# Recognition of a 5'-nucleotidase by a minibinder

The target is a 5'-nucleotidase from Bantamvirus.

Target sequence: MARVMIDLDGVLYDFAGALAQSMIDLGFEARDLPEPTEWAFFKDWGLTLKGFEMVYNNAVNRGALFDRFPVRREDLDALRQIRGEGHTIHIVTARGMGSLKTLAQEQTVEWLGINGVPYDTLTFAEDKTIIPTDFALEDNRDNYNALRNTAHRTQAYLYDQPYNRDVEGCSRKAARVNSVREFADIVAPIDIPF

Starting minibinder: MKKIKKLKITIELEGEDDDEDEEIELEIKDLELEREVDNLSVFVYYSKEYGLKVLIFVNKETGKVDVVVMGKKLISYTAEVEE

Predicted starting complex, target first:
């Protein structure tokens, strides 16, 4: 029985894609909103941090950010596989910036409920290490590194994304997965007789 | 419904001599409505001089104005609403 941490944005939810769609609804041009290649992807969109926070808060206020995509069926299946082994699922997310923090958090709870995402606890925190876990799935390089260096001995895995590939440093041989299914097969393997 | 009067947008651009920031003054009544979404009216202004796109969001119920400035050379901006 293990405690398994799952990230939302960049793992279960395409945050950048959702924000781009909400901006396109407001009249922004799709060609100005390319797929992320860096963590601070809004800079490639020509936005300052102030501008990014403005469009983010606007999308949250309109309810147009955290409901753009359903959870993927294969991700749900993978999460059920993890729970089926008797593991617990702990969602830890840094969602909620600016003056609309509570609203963003309410919308997150709603999305998890509507989509039937299985989880045992939900935590809103920037520091992911405050929740002790045995396994973790993260897309952010800094969070991945912080988790794997905890006294909890968390086995952290990096969810493959363009903005976390081929970066020099301690994570060159990172425990990388390409899907939640691949992660689930590691932490909750299904025994197959020969 | 509140009337929106003027916007004063101060911008800082990459690669400019920056002893003084640049300014853009707009009257929203002179801008074309780009889109209406929920309770928002969205107006767009293009600055050819600075290579900027300015989007202005007006809440039709509260009159609150939010301004987003985009541009490849844009370092920072501030926006002030005057009634």
């Amino acid at each position: 029985m293990a405690r398994v941490m799952i990230d939302l944005d960049g793992v279960l939810y395409d945050f950048a894609g959702a924000l781009a769609q909400s901006m396109i609804d407001l009249g922004f041009e799709a060609r100005d909103l390319p797929e992320p290649t860096e963590w601070a992807f809004f800079k490639d969109w020509g936005l300052t941090l102030k501008g990014f926070e403005m469009v983010y808060n606007n999308a949250v206020n309109r309810g147009a950010l955290f409901d753009r995509f359903p959870v993927r069926r294969e991700d749900l299946d993978a999460l059920r596989q993890i729970r089926g082994e008797g593991h617990t699922i702990h969602i830890v997310t840094a969602r909620g910036m600016g003056s609309l923090k509570t609203l963003a958090q309410e919308q997150t709870v709603e999305w998890l409920g509507i989509n039937g995402v299985p989880y045992d606890t939900l935590t809103f925190a920037e520091d992911k290490t405050i929740i002790p876990t045995d396994f973790a799935l993260e897309d952010n390089r800094d969070n991945y590194n912080a988790l794997r260096n905890t006294a909890h001995r968390t086995q952290a895995y990096l969810y493959d994304q363009p903005y976390n590939r081929d970066v020099e440093g301690c994570s060159r041989k990172a425990a990388r997965v390409n899907s939640v299914r691949e992660f689930a097969d590691i932490v909750a393997p299904i025994d197959i007789p020969f | 419904m509140k009337k929106i009067k003027k916007l004063k947008i101060t911008i800082e651009l990459e690669g400019e001599d920056d002893d003084e920031d640049e300014e853009i003054e707009l009257e929203i009544k002179d801008l074309e409505l780009e889109r209406e979404v929920d309770n928002l009216s969205v107006f767009v202004y293009y600055s050819k001089e600075y290579g900027l796109k300015v989007l202005i969001f007006v809440n039709k119920e509260t009159g609150k104005v939010d301004v987003v400035v985009m541009g490849k050379k844009l370092i920072s901006y501030t926006a002030e609403v005057e009634e």

All structures and binding effects described here are computed, and experiments would be needed to confirm them.

## The central strands and their charged border

The first candidate combines Leu40→Ala and Lys53→Met, and the prediction is a large loss of affinity against the starting design. Originally, binder Leu40 rests against target Arg62, and binder Lys53 forms a salt bridge with target Asp32. The mutant cannot be placed reliably on the target. Shortening the leucine or removing the charge could each be responsible. The starting design remains the reference, the best design so far, on which the next candidate is built.

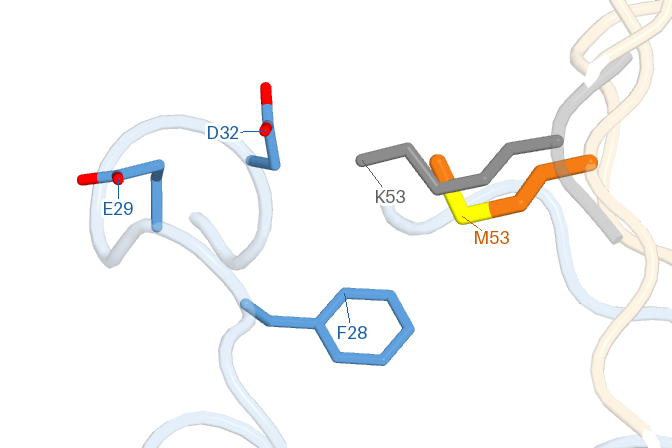
Lys53→Met near target Phe28, Glu29 and Asp32, with the old side chain gray, the new one orange and target residues blue. Throughout, dashed lines are the polar contacts of just the one model drawn; the description keeps to bonds found in a majority of the models.

Carrying Asn59→Asp and Asp66→Glu, the modelled complex appears more stable than the reference. Binder position 59 has no lasting target contact in either form, and position 66 lies against target Met54 in both. Binder Arg35 even loses a hydrogen bond to the backbone of target Asp25, so the contacts do not explain the gain. Both mutations are carried forward in the new reference.

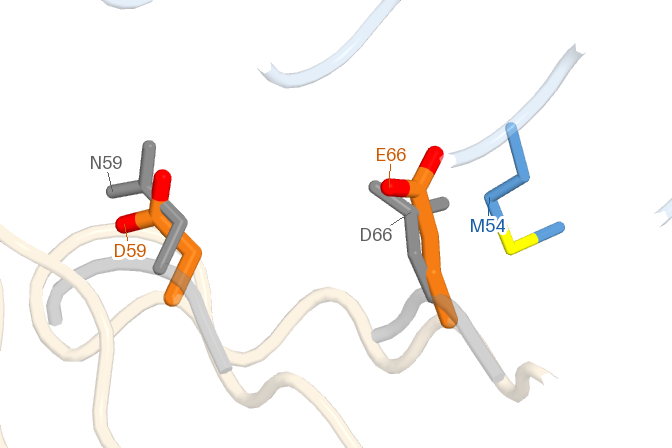
Asp66→Glu and Asn59→Asp, shown with target Met54.

If Val68→Arg is applied, binding is expected to fall sharply. Binder Val68, on strand 6, nestles against target Phe28, Met54 and Val55, whereas the arginine variant has no dependable bound arrangement. A long, charged side chain probably fits poorly into this nonpolar patch.

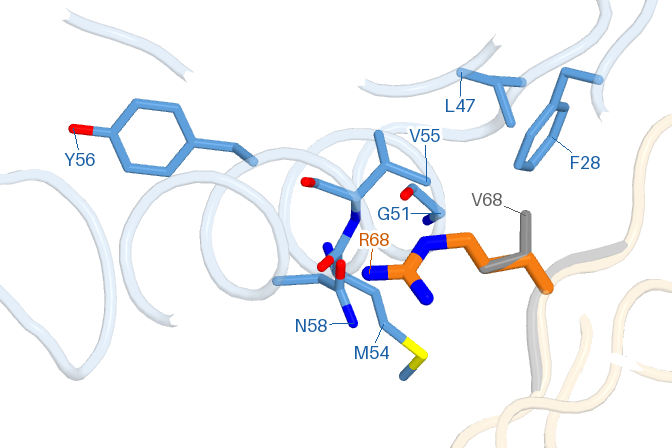
Val68→Arg, overlaid on the earlier pose, among target Phe28, Leu47, Met54 and Val55.

For Phe57→Glu with Glu66→Gln, the computed consequence for complex formation is a large loss. Binder Phe57 covers target Leu26 and Phe28, and glutamate trades that packing for a hydrogen bond to target Asn58. Gln66 still meets target Met54, but binder Val68 no longer does, and new contacts from binder Glu34 and Arg35 do not compensate. Losing the aromatic ring is a plausible cause, although neither mutation is tested alone.

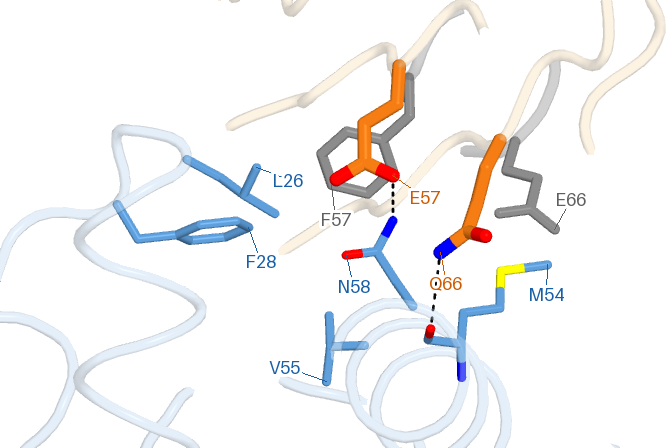
Phe57→Glu and Glu66→Gln, with target Leu26, Phe28, Met54, Val55 and Asn58.

When Glu66→Lys and Ile75→Gly are introduced, predicted binding declines steeply. Binder position 66 moves from target Met54 to Gly27 and Phe28, suggesting a shifted pose, and position 75 loses its faint contact with target Thr48. Charge reversal may be unfavorable, or the flexible glycine may loosen strand 7.

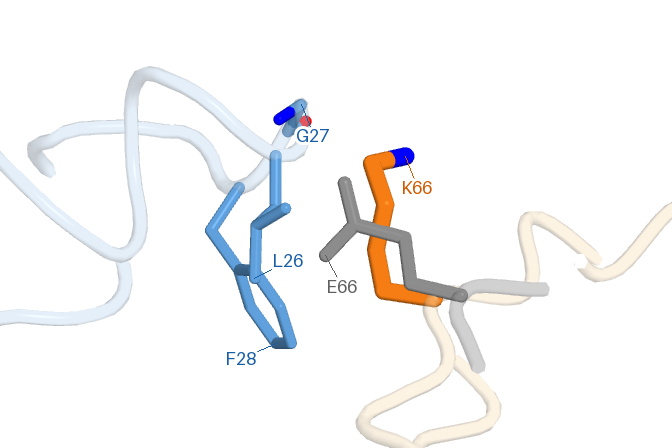
Glu66→Lys near target Leu26, Gly27 and Phe28, with the old binder overlaid on the new pose.

## Strand 3 and the nonpolar contacts across the sheet

The computed reading of Glu34→Asp is probably no real change in affinity. Either acid only grazes target Gly27, so the shorter chain presumably has little to lose. A salt bridge appears between binder Asp38 and target Arg62 without evident benefit, and the reference stands.

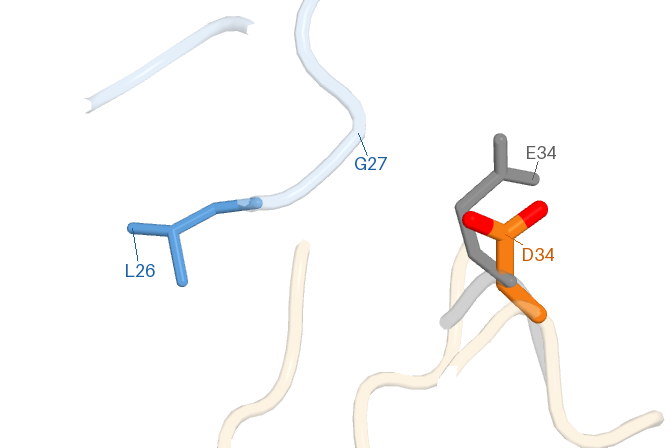
Glu34→Asp beside target Leu26 and Gly27.

With Arg35→Gln and Phe57→Glu, the modelled complex appears far less stable. In the reference, binder Arg35 lies on target Gly27, and binder Phe57 on target Leu26 and Phe28. The candidate's position on the target is uncertain. Both candidates containing Glu57 fare badly, which suggests that the ring matters without isolating its effect.

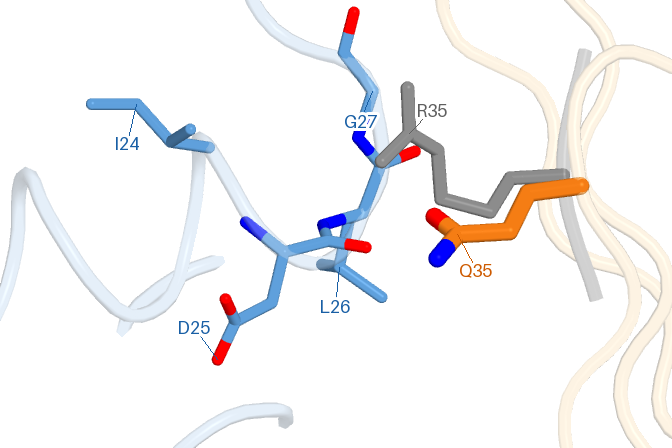
Arg35→Gln, overlaid on the earlier pose, beside target Ile24, Asp25, Leu26 and Gly27.

If the binder receives Met70→Thr, binding is predicted to stay about level. Methionine touches target Phe28 and Leu47, while the shorter threonine touches Gly46 and Leu47. Binder Phe57 and Val68 also lose target Phe28, and the salt bridge from binder Lys53 to target Glu29 gives way to one from binder Asp38 to target Arg62. The interface seems able to absorb this rearrangement, but the mutation is not kept.

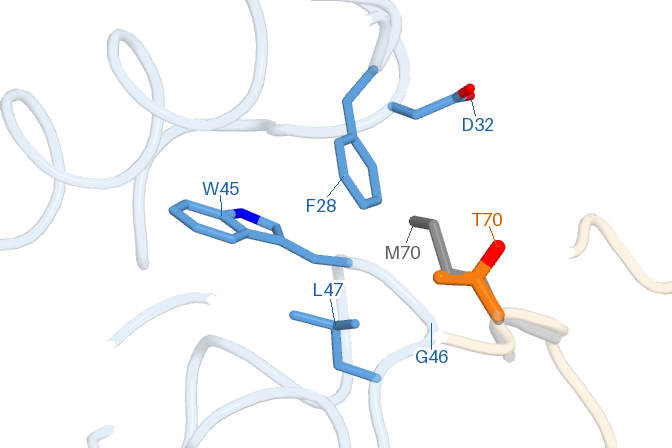
Met70→Thr among target Phe28, Asp32, Trp45, Gly46 and Leu47.

The predicted consequence of Tyr77→Leu is a large loss in complex formation. Binder Tyr77, on strand 7, lies against target Lys50 and hydrogen-bonds to it through the backbone. With leucine, no trustworthy pose emerges. Since leucine offers the same backbone groups, the flat aromatic side chain probably helps hold this edge in place.

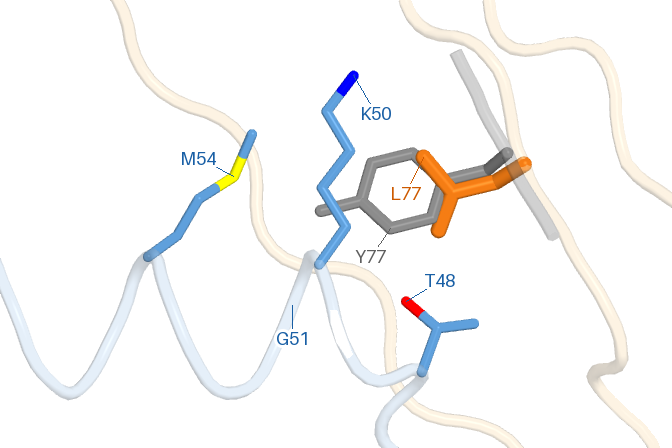
Tyr77→Leu near target Thr48, Lys50, Gly51 and Met54.

When Arg35→Ile enters the reference, computed binding drops greatly. The side chain's contact shifts from target Gly27 to Leu26, while binder Lys53 loses target Glu29 and binder Val68 loses target Phe28. Those same losses are tolerated with Met70→Thr, so they are an incomplete explanation. Isoleucine branches close to the backbone and may lack the reach and flexibility this site needs.

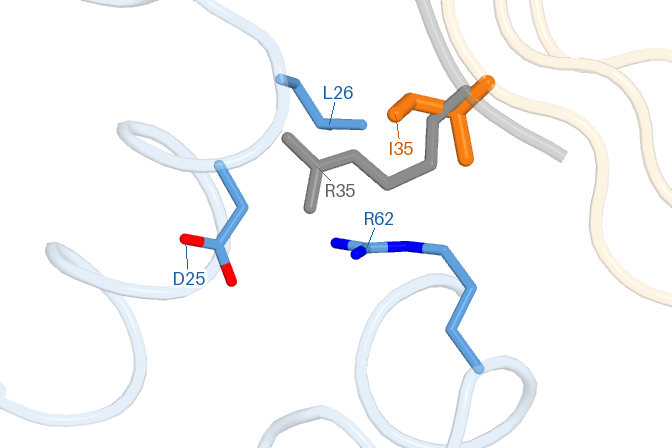
Arg35→Ile near target Asp25, Leu26 and Arg62, with the old binder overlaid on the new pose.

Arg35→Lys with Leu55→Ile probably makes no real difference to predicted affinity. Lysine exchanges the contact with target Gly27 for packing against Asp25 and Leu26 and a hydrogen bond to the Asp25 backbone. Binder Ile55 meets target Phe28 as leucine does, although binder Val68 loses it. Both mutations conserve side-chain character, which may explain the tolerance. Neither is retained.

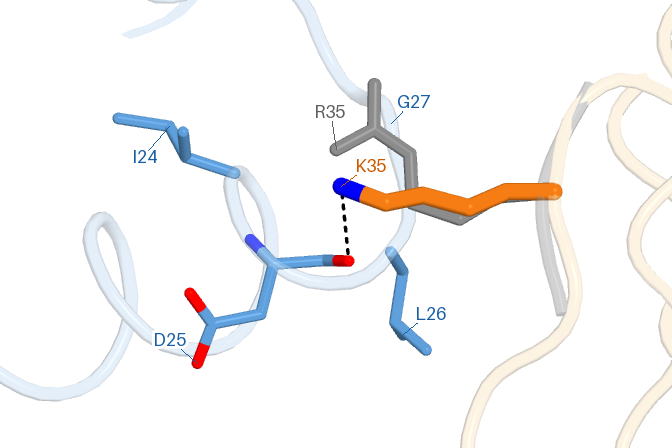
Arg35→Lys alongside target Ile24, Asp25, Leu26 and Gly27.

## The binder's loops and adjoining strands

Carrying Asp38→Glu and Met70→Asp, the complex is predicted to be much less stable. In the reference, binder Asp38 only brushes target Arg62, while binder Met70 sits on target Phe28 and Leu47. The candidate has no well-defined binding mode. Burying a carboxylate at position 70 would plausibly cost more than burying neutral threonine, though Glu38 may contribute.

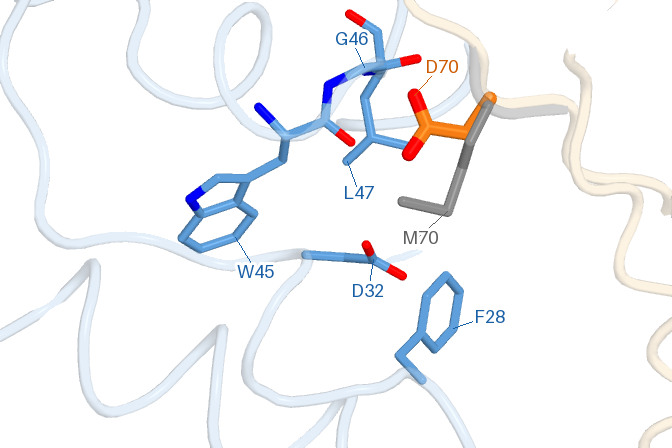
Met70→Asp, overlaid on the earlier pose, with target Phe28, Asp32, Trp45, Gly46 and Leu47.

If Lys72→Asn is applied, binding is expected to go down markedly. This binder loop lysine has no persistent target contact, and asparagine merely skims target Gly46. Binder Lys53 and Val68 again lose target Glu29 and Phe28, respectively, but the contacts do not account for so large an effect.

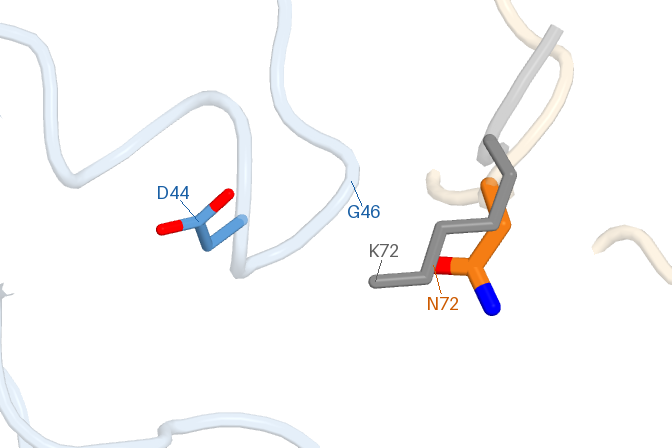
Lys72→Asn near target Asp44 and Gly46.

For Arg35→Tyr with Val68→Met, the modelled effect on complex formation is a heavy loss. The reference sets binder Arg35 against target Gly27 and binder Val68 against target Phe28, Met54 and Val55, but the candidate cannot be positioned with confidence. Methionine is nonpolar yet longer than valine and may crowd the patch. The bulky tyrosine could equally be at fault.

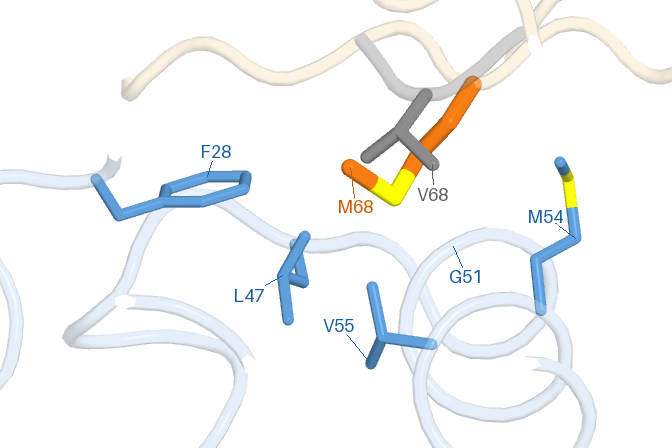
Val68→Met among target Phe28, Leu47, Gly51, Met54 and Val55.

## Around target Phe28 and the neighboring helices

When Leu55→His is introduced, predicted binding improves. Histidine, on binder strand 5, lies against target Phe28 as leucine does. Elsewhere, binder Arg35 regains its hydrogen bond to the backbone of target Asp25, and binder Met70 reaches target Trp45. The flat imidazole may meet the phenyl ring better than leucine or isoleucine does, letting nearby residues settle. This candidate becomes the reference.

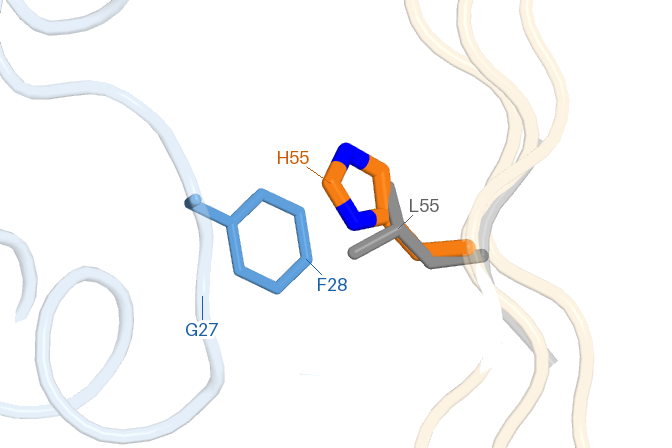
Leu55→His beside target Gly27 and Phe28.

The prediction for Arg35→Lys with Glu66→Leu is a large loss of affinity. Binder Arg35 now hydrogen-bonds to the backbones of target Ile24 and Asp25, and lysine keeps only the bond to Asp25. Binder Glu66 has no stable contact in this reference, whereas leucine touches target Gly51 and Met54. Lysine's earlier tolerance, albeit in another background, casts suspicion on Leu66 despite its added packing.

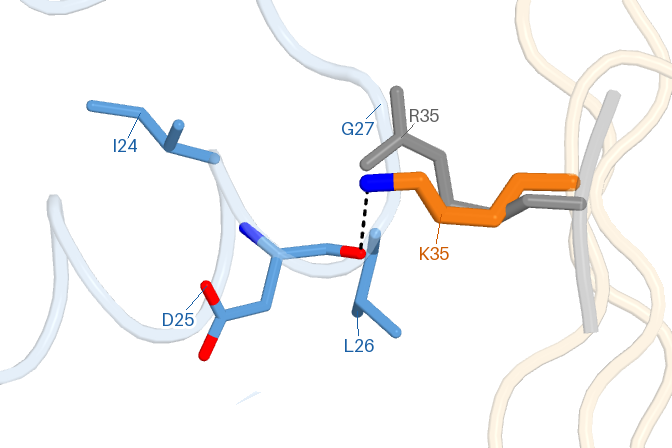
Arg35→Lys with target Ile24, Asp25, Leu26 and Gly27.

Carrying Arg35→Met, the modelled complex appears about as stable as the reference. Methionine preserves the packing against target Leu26 and Gly27 but gives up the hydrogen bonds to the target backbone. A long, flexible shape therefore seems more important here than charge. The reference keeps arginine.

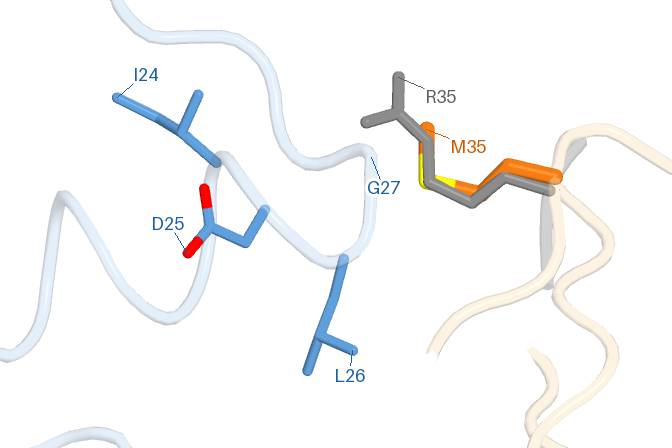
Arg35→Met next to target Ile24, Asp25, Leu26 and Gly27.

If Val67→Ala is applied, computed binding stays essentially flat. Both side chains make only marginal contact with target Met54, so trimming this one probably removes little from the interface. Binder Arg35 loses its hydrogen bond to target Ile24, a tolerance consistent with the methionine result. The mutation is not adopted.

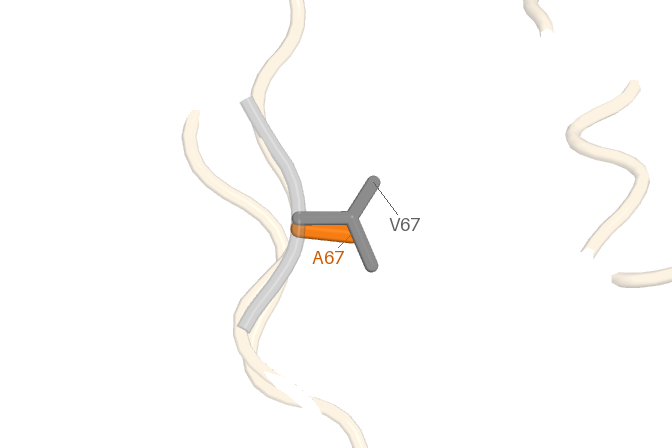
Val67→Ala, with no target residue near enough to be drawn.

## The whole interface

The best design carries Leu55→His, Asn59→Asp and Asp66→Glu. It is predicted to bind far better than the starting design, and its interface is modelled with confidence.

Final sequence: MKKIKKLKITIELEGEDDDEDEEIELEIKDLELEREVDNLSVFVYYSKEYGLKVHIFVDKETGKVEVVVMGKKLISYTAEVEE

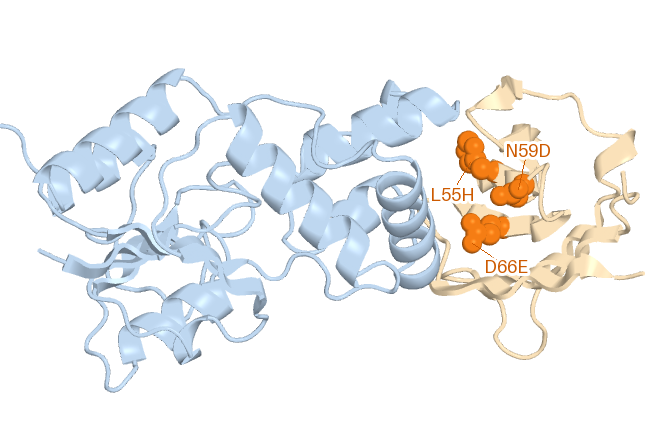
The final complex, with the target pale blue, the binder pale orange and side chains that differ from the start as orange spheres.

The predictions favor a binder sheet that covers the target's nonpolar Leu26, Phe28, Leu47, Met54 and Val55. On the binder, that means histidine at 55, compact valine at 68, an uncharged methionine or threonine at 70, and probably phenylalanine at 57. At one edge they favor Tyr77 against target Lys50, near a backbone hydrogen bond between binder Gly71 and target Gly46. At the other they favor a long, flexible residue at 35, such as arginine or methionine.

The predictions also favor keeping binder Lys72, for reasons the contacts leave unclear. On the weaker evidence of paired mutations, they support Asp59, Glu66 and Lys53, the last facing target Glu29 and Asp32. They disfavor arginine at 68, isoleucine at 35 and leucine at 77 and, less certainly, acids at 57 or 70 and extra length at 68.